The starting design is a 66-residue minibinder that lays two helices against its target, a bacterial DNA-binding response regulator.

Target sequence: MANILLIDDDEKLGSLLSDYFQQFELAVTHALSPSEAFKALDQSPFGLIVLDVMLPEMDGFDVCKKIRNTVSDYQSTPIIMLTARGEVTDRIVGLELGADDYLPKPFEPRELVARIHNILRRHSNPNNIATRPEKSNTNKRIRRLISTNIIVDLIKEQVQLDDHSIELTTMEFLLITLLMKNPNTAFSRDDIMNNLRGIDADLYSRAVDTLVSRLRHKLHDTQKVARFIKTVWGKGYSFIGEVDQC

Starting binder sequence: MSREEKIRYYKREIERFDREAKEALRELERLRDEGAPEEEKERVMQRPIGAGSGRYRFMYKLRKAQ

Backbone model:
């Protein structure tokens, strides 16, 4: 049973979601404030965080930022942001801060469950989005992608750069995996969006640009001349170089 | 400051931060279309992050005042 941390100051939302989630084998721990949330994160692991933007003490953008910038076991835990209705800028800000998905309030509990299951399913099958090699029936399962300074472990969902572990969010991991499985191949923003379903489709090419930007930062790939991910103007994004799949 | 004055002030600040966020987003789009360096685009992205936080902090204050 996956344990979900709900960070929302609405006292009734926790019991509502807990009752509804039981039929889907999801447990809910409800934190009414950022202080309660970080206490809970320090005491127990969670499979996913549902984070409201309107909170006491600090807003949900600040909470998301703190989670992603703190070296911890929860640094890369998936985050679904609960937002005020219909704000494109909120979605873009959240993606830049490392959120994995958005859901505007008011929402149907069933829709939240569907988004949770989509994210958790991808964690249980690390090859689900990047590649399904149906044409490689006799091949052994690929464990790693290796290119110069980067090693991607597809089984452990871990990335190393220059022998140092790099903590990636689910979407960042899926993106680098997609690009490295198809090196020197330009992927359009639409291609990337279609491969990374879990981002709101309303966040057209800008959502992809933001995701690429976050990934480049973590790979120290922010100089004008790209080290790993280049922009192919008019076409999209591409991983540079040769990639050994073993 | 009266409750009504606080509510009007919070609403004005929310609108100000919303405008700032939209402005910064349009600037980011222009930089992307011009092929600006990644570092410049990321610097500009800090503006909508700050505006988003400001907007929600005042939205929280407004909810409590009502």
């Amino acid at each position: 049973m996956a344990n979900i941390l709900l960070i929302d100051d609405d006292e009734k939302l926790g019991s509502l979601l807990s009752d509804y989630f039981q039929q889907f084998e999801l447990a809910v721990t409800h934190a009414l404030s950022p202080s309660e949330a970080f206490k809970a994160l320090d005491q127990s692991p969670f499979g996913l965080i549902v984070l409201d933007v309107m909170l006491p003490e600090m807003d949900g953008f600040d909470v998301c930022k703190k989670i992603r910038n703190t070296v911890s076991d929860y640094q890369s835990t998936p985050i679904i942001m609960l937002t005020a209705r219909g704000e494109v800028t909120d979605r873009i800000v959240g993606l830049e801060l490392g959120a994995d998905d958005y859901l505007p309030k008011p929402f149907e509990p069933r829709e939240l469950v569907a988004r949770i299951h989509n994210i958790l399913r991808r964690h249980s099958n690390p090859n689900n989005i990047a590649t399904r090699p149906e044409k490689s029936n006799t091949n052994k399962r690929i464990r790693r992608l290796i290119s110069t300074n980067i090693i991607v472990d597809l089984i452990k969902e871990q990335v190393q750069l220059d022998d140092h572990s790099i903590e990636l969010t689910t979407m960042e991991f899926l993106l680098i995996t997609l690009l490295m499985k198809n090196p020197n191949t330009a992927f359009s923003r639409d291609d990337i969006m279609n491969n990374l379903r879990g981002i709101d489709a309303d966040l057209y090419s800008r959502a992809v640009d933001t995701l690429v930007s976050r990934l480049r930062h973590k790979l120290h790939d922010t100089q004008k001349v790209a080290r790993f991910i280049k922009t192919v103007w008019g076409k999209g994004y591409s991983f540079i170089g040769e990639v050994d799949q073993c | 400051m009266s409750r009504e004055e606080k509510i009007r002030y919070y609403k004005r600040e929310i609108e100000r931060f919303d405008r700032e966020a939209k402005e910064a987003l349009r600037e980011l789009e222009r930089l992307r279309d011009e092929g600006a360096p990644e570092e410049e685009k990321e610097r500009v992205m800090q503006r909508p992050i700050g505006a988003g936080s400001g907007r929600y902090r005042f939205m929280y204050k407004l909810r409590k005042a009502q």

All structures and binding effects described here are model predictions, and experiments might show something different.

On the binder's second helix, Y56, M59, Y60 and R63 gather around target M54, while M45 and I49 rest on target E96 and L97. On its first helix, L25 covers target T89 and I92. Polar contacts flank these patches. Each step tests one mutation against the baseline, meaning the best design up to that point.

In step 1, S53Y is predicted to make the binder stick to the target far less tightly. The serine hydrogen-bonds to target D59, whereas the tyrosine variant cannot be placed on the target with confidence. A bulky ring may fit poorly where a small hydroxyl side chain sits, although no dependable structure confirms this. The starting design remains the baseline.

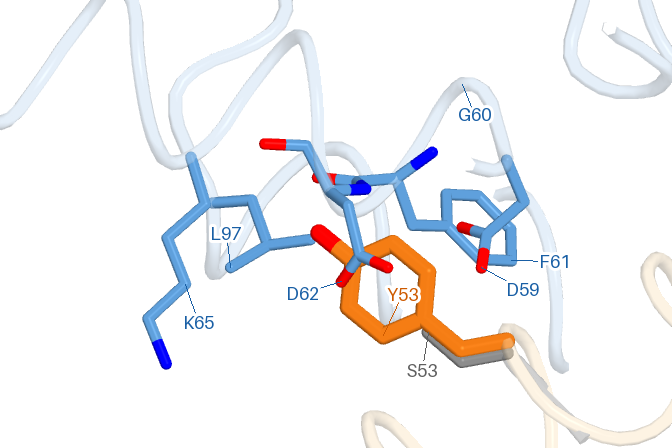
S53Y laid onto the earlier pose, with the old side chain in gray, the new one in orange and target residues including D59, F61 and D62 in blue. Only one of the repeated predictions is pictured each time, with dashes for its possible hydrogen bonds; only those that persist from model to model count as bonds in the text.

Step 2 tests E42Q, and the predicted verdict is a roughly equivalent binder. The glutamate hydrogen-bonds to target H217, while the glutamine only grazes target S213. Binder R32 also loses its salt bridge to target D209, and binder Y56 its contact with target A84. Neutralizing this position seems to bring no net benefit, and the mutation is not kept.

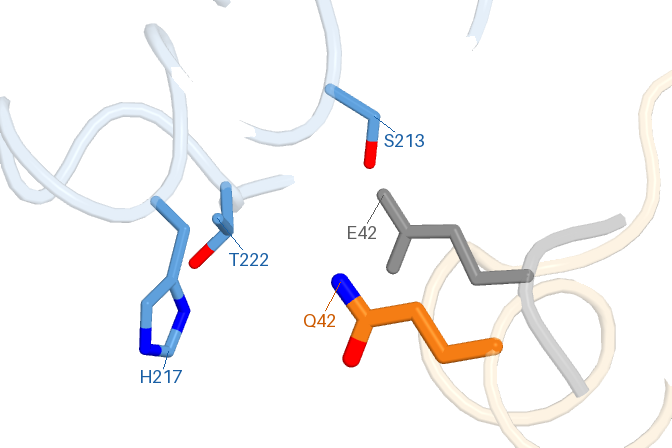
E42Q with target S213, H217 and T222.

With L25E in step 3, the predicted affinity sinks below the baseline. Leucine lies against target T89 and I92, and the glutamate variant has no reliable pose. A carboxylate is costly to strip of water, which plausibly makes it a poor partner for this largely nonpolar patch. Leucine stays.

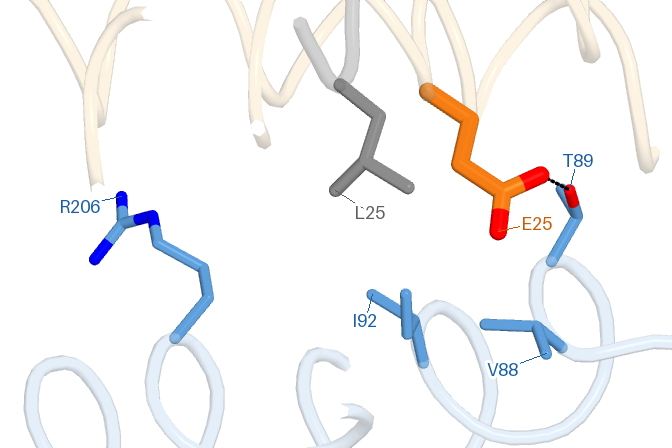
L25E with target V88, T89, I92 and R206.

In step 4, L25P is expected to loosen the binder's hold. The model gives no trustworthy placement to compare with leucine's packing on target T89 and I92. Proline has less reach and lacks the backbone hydrogen-bond donor that a helix uses, so it may both uncover the patch and distort the binder's first helix. The baseline is unchanged.

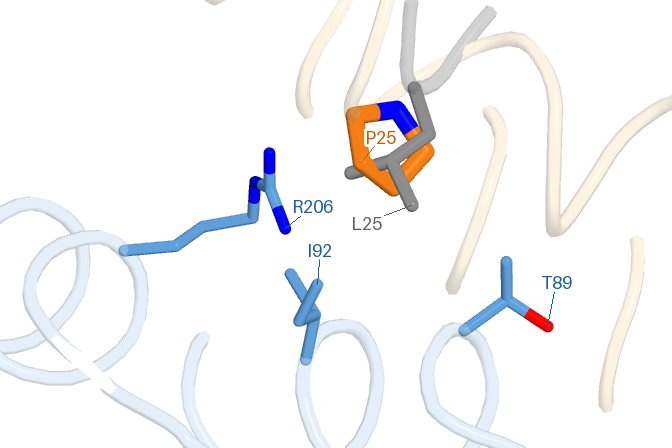
L25P laid onto the earlier pose, beside target T89, I92 and R206.

For R63I in step 5, the computed verdict is a severely impaired binder. Arginine forms a salt bridge with target D9 and lies along target M54, while the variant's position on the target is uncertain. Isoleucine is shorter, branched near the backbone and without a polar tip, and any of these differences could matter. The mutation is dropped.

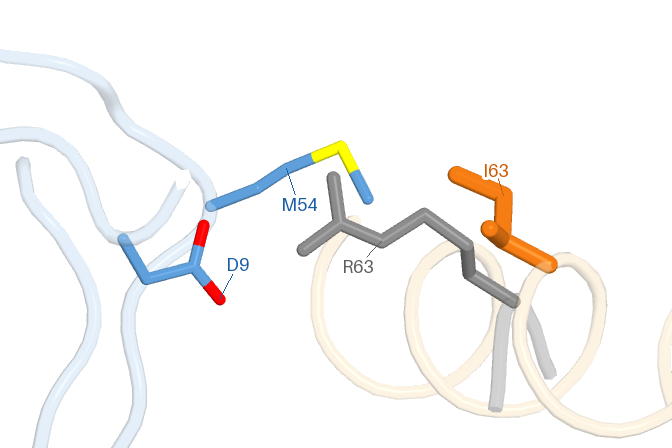
R63I with target D9 and M54.

With E42R in step 6, the modelled affinity rises above the baseline. In place of glutamate's hydrogen bond to target H217, arginine packs against that histidine and forms a salt bridge with target E96. Binder E38 gains contact with target T222, and binder R32 loses its bridge to target D209. Since neutral glutamine makes little difference, the gain plausibly comes from arginine's reach and positive charge rather than from removing the acid alone. E42R is carried forward.

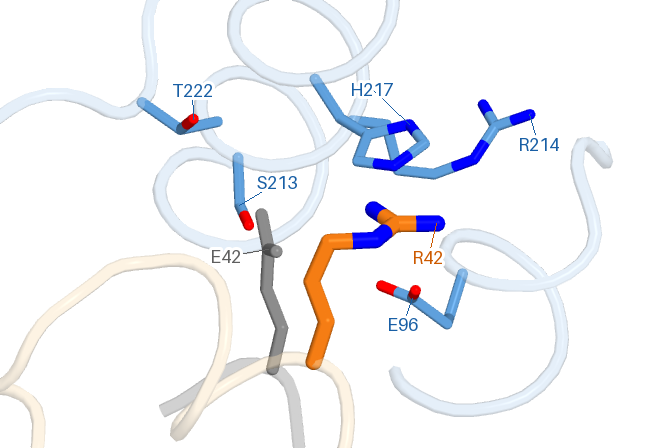
E42R with target residues including E96, H217 and T222.

Step 7 applies L25E to the new baseline, where it is predicted to make the binder stick far less tightly. Leucine's contacts with target T89 and I92 again give way to an unresolved pose. The result on both backgrounds suggests that this patch disfavors a charged side chain, and leucine is retained.

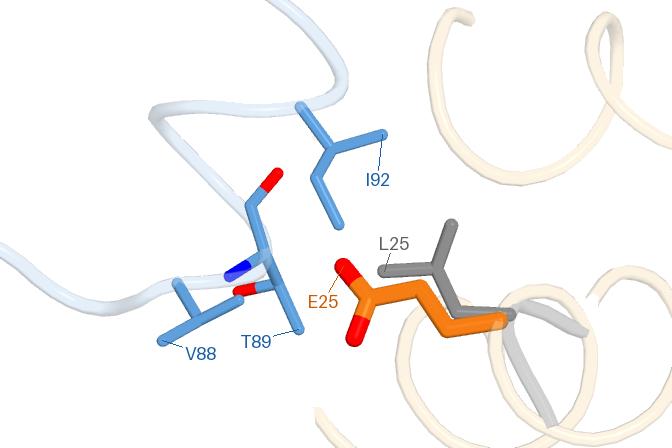
L25E laid onto the earlier pose, beside target V88, T89 and I92.

Step 8 introduces R55V, and the prediction is an improved binder. Arginine forms salt bridges with target E87 and D90, whereas valine merely brushes target R85. Binder D18, meanwhile, gains a salt bridge with that same R85. One reading is that removing a long, positive side chain lets the target's arginine approach and pair with the binder, outweighing the lost bridges. R55V joins E42R in the baseline.

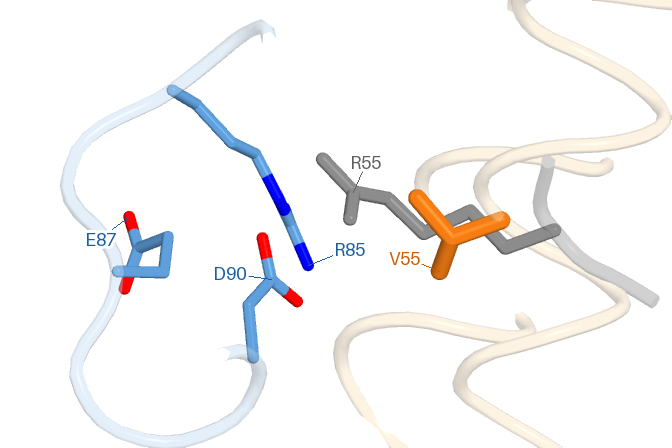
R55V with target R85, E87 and D90.

The computed affinity of the P48L variant, in step 9, climbs above the baseline. Proline hardly reaches target V93, but leucine settles against both V93 and T89 of the target. Binder A21 gains packing on target T89, as does binder V55 on target R85. In exchange, binder E38 loses its polar links to target S213 and R216, and binder R42 leaves target H217. Leucine probably helps by covering more nonpolar surface and by replacing a proline within a helix, effects that this step cannot separate. P48L is kept.

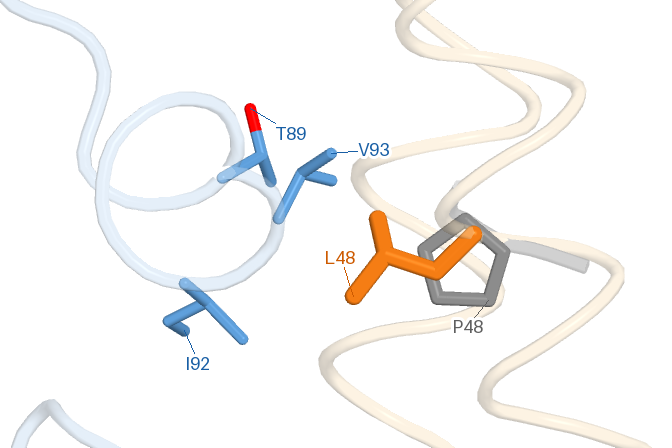
P48L with target T89, I92 and V93, the old binder laid onto the new pose.

In step 10, R42H is predicted to leave the binder sticking about as well as before. In the current baseline, the arginine no longer pairs with target E96 and instead lies against target R206, a like charge. Histidine makes no lasting contact. Elsewhere, binder E38 and L48 gain contact with target T222 and I92 respectively, and binder Y60 loses target M54. Arginine's earlier advantage may therefore depend on the pose. The baseline keeps R42.

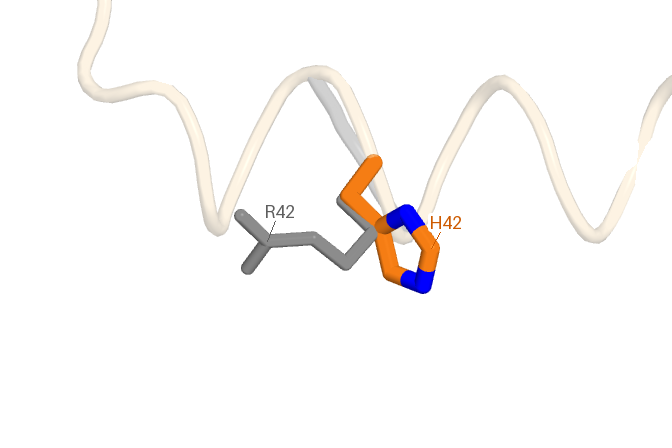
R42H, with the old binder laid onto the new pose and no target residue near enough to draw.

Step 11 tests S53Y on the current baseline, and the modelled verdict is an impaired binder. Serine's hydrogen bond to target D59 is replaced by packing on target D59, F61 and D62 and a hydrogen bond to the last of these. The neighbors shift, however: binder L48 trades target V93 for I92, binder I49 trades target L97 for E96, and binder R57 stops packing on target D59. The ring appears to win its own contacts at the expense of the surrounding fit, so serine stays.

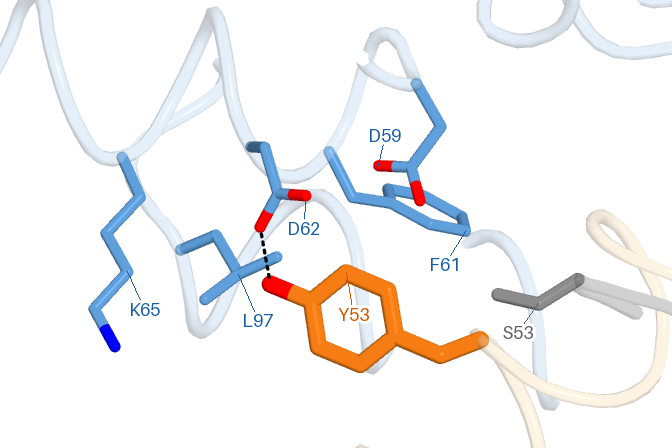
S53Y with target D59, F61, D62, K65 and L97.

With L25V in step 12, the predicted affinity stays about level with the baseline. Valine preserves leucine's contacts with target T89 and I92 and exchanges target Y204 for R206. Binder R32 gains a hydrogen bond to target S205, and binder L48 reaches target I92. Taken with glutamate and proline, this suggests that the site needs a nonpolar residue that leaves the helical backbone intact, with some latitude in size. The mutation is not adopted.

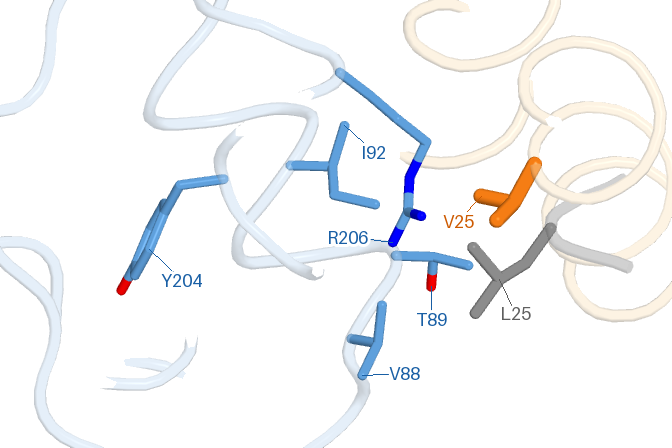
L25V with target residues including T89, I92, Y204 and R206.

In step 13, R63Q is expected to leave the binder's grip much as it was. Glutamine gives up the salt bridge to target D9 but still lies on target M54, so the bridge looks dispensable here. A flexible side chain with a polar end may serve where isoleucine does not, though the two are tested on different baselines. Arginine remains.

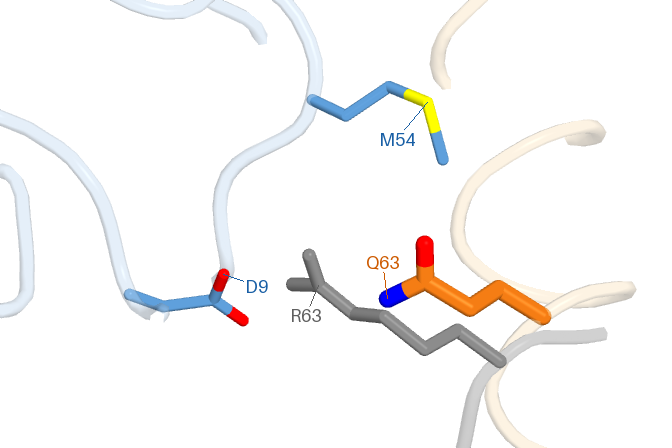
R63Q with target D9 and M54.

For V55Y in step 14, the computed verdict is a comparable binder. Both side chains rest against target R85, and binder D18 is no longer close to the like charge of target E87. The similar showing of a small and a large uncharged residue fits the idea that the gain at this position comes from removing arginine. Valine is retained.

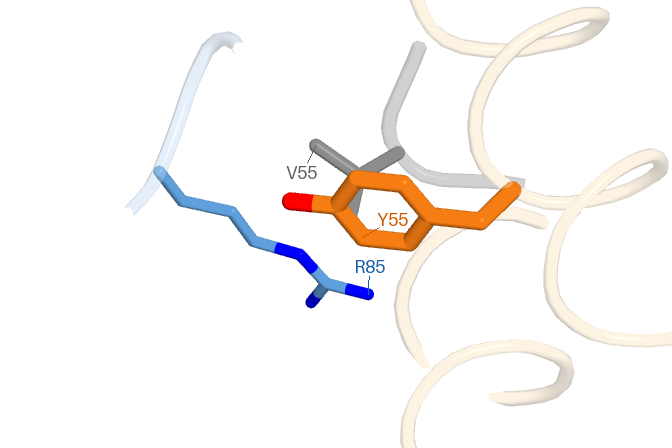
V55Y with target R85.

The modelled affinity of the E29H variant, in step 15, holds near the baseline. Glutamate touches target Y204, while histidine finds no consistent partner. That contact seems to contribute little, and the baseline stands.

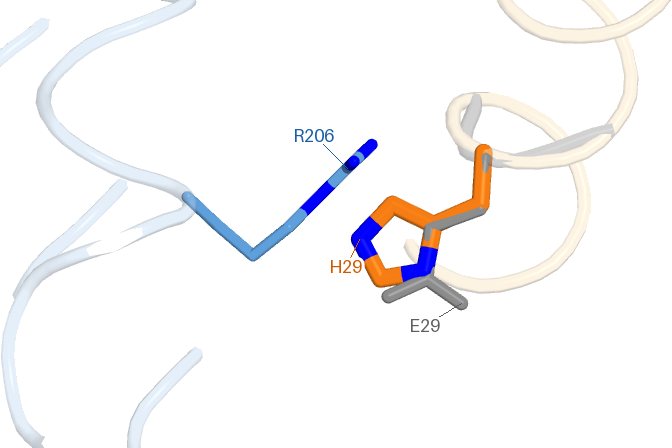
E29H with target R206, the old binder laid onto the new pose.

In step 16, L28M is predicted to let the binder stick about as tightly as before. Leucine leans on target Y204, and methionine on target R206. One nonpolar side chain seems able to stand in for the other at this part of the interface. Leucine stays.

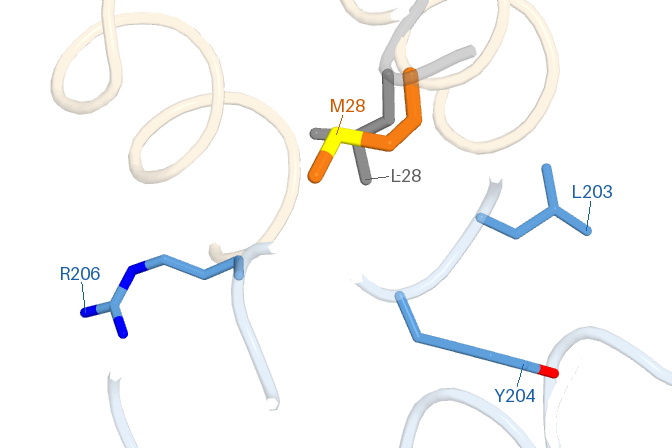
L28M with target L203, Y204 and R206.

Step 17 tests R32Y, and the predicted verdict is an essentially equivalent binder. Arginine's salt bridge with target D190 gives way to tyrosine packing against target D209 and S213. The interactions may offset each other, or neither may matter much. The mutation is not carried forward.

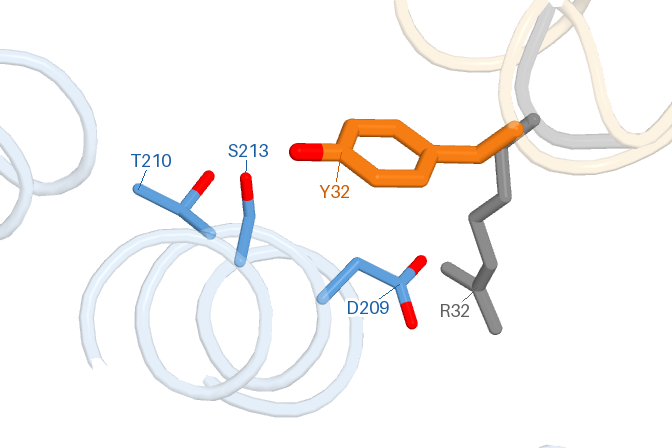
R32Y with target D209, T210 and S213, the old binder laid onto the new pose.

The best design overall is the baseline set in step 9, which carries E42R, P48L and R55V. Its predicted binding is far better than that of the starting design, and its interface is modelled with confidence.

Final binder sequence: MSREEKIRYYKREIERFDREAKEALRELERLRDEGAPEEEKRRVMQRLIGAGSGVYRFMYKLRKAQ

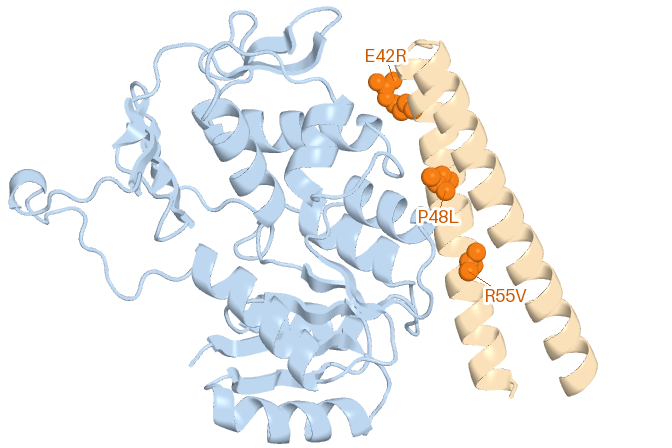
The final complex, with the target in pale blue, the binder in pale orange and the side chains that differ from the start as orange spheres.

Against this target, the predictions favor nonpolar coverage of the helical surface formed by target T89, I92, V93 and L97. Binder A21, L25, L48 and I49 supply it, with leucine preferred to proline at position 48 and either leucine or valine serving at 25. They also favor a small polar serine over tyrosine at binder position 53, facing target D59, and an uncharged residue such as valine or tyrosine at 55, beside target R85. Binder Y56, M59 and Y60 surround target M54 in both the starting and final designs, although no mutation tests them. Next to them, binder position 63 accepts the flexible, polar arginine or glutamine.

Binder positions 28, 29 and 32 tolerate the substitutions tried. At binder position 42, arginine is favored over glutamate, and histidine does about as well as arginine in the final background. The predictions argue against proline at binder positions 25 and 48, glutamate at 25, a bulky ring at 53 and, at least in the starting background, isoleucine at 63. They also disfavor arginine at 55, despite the salt bridges it forms.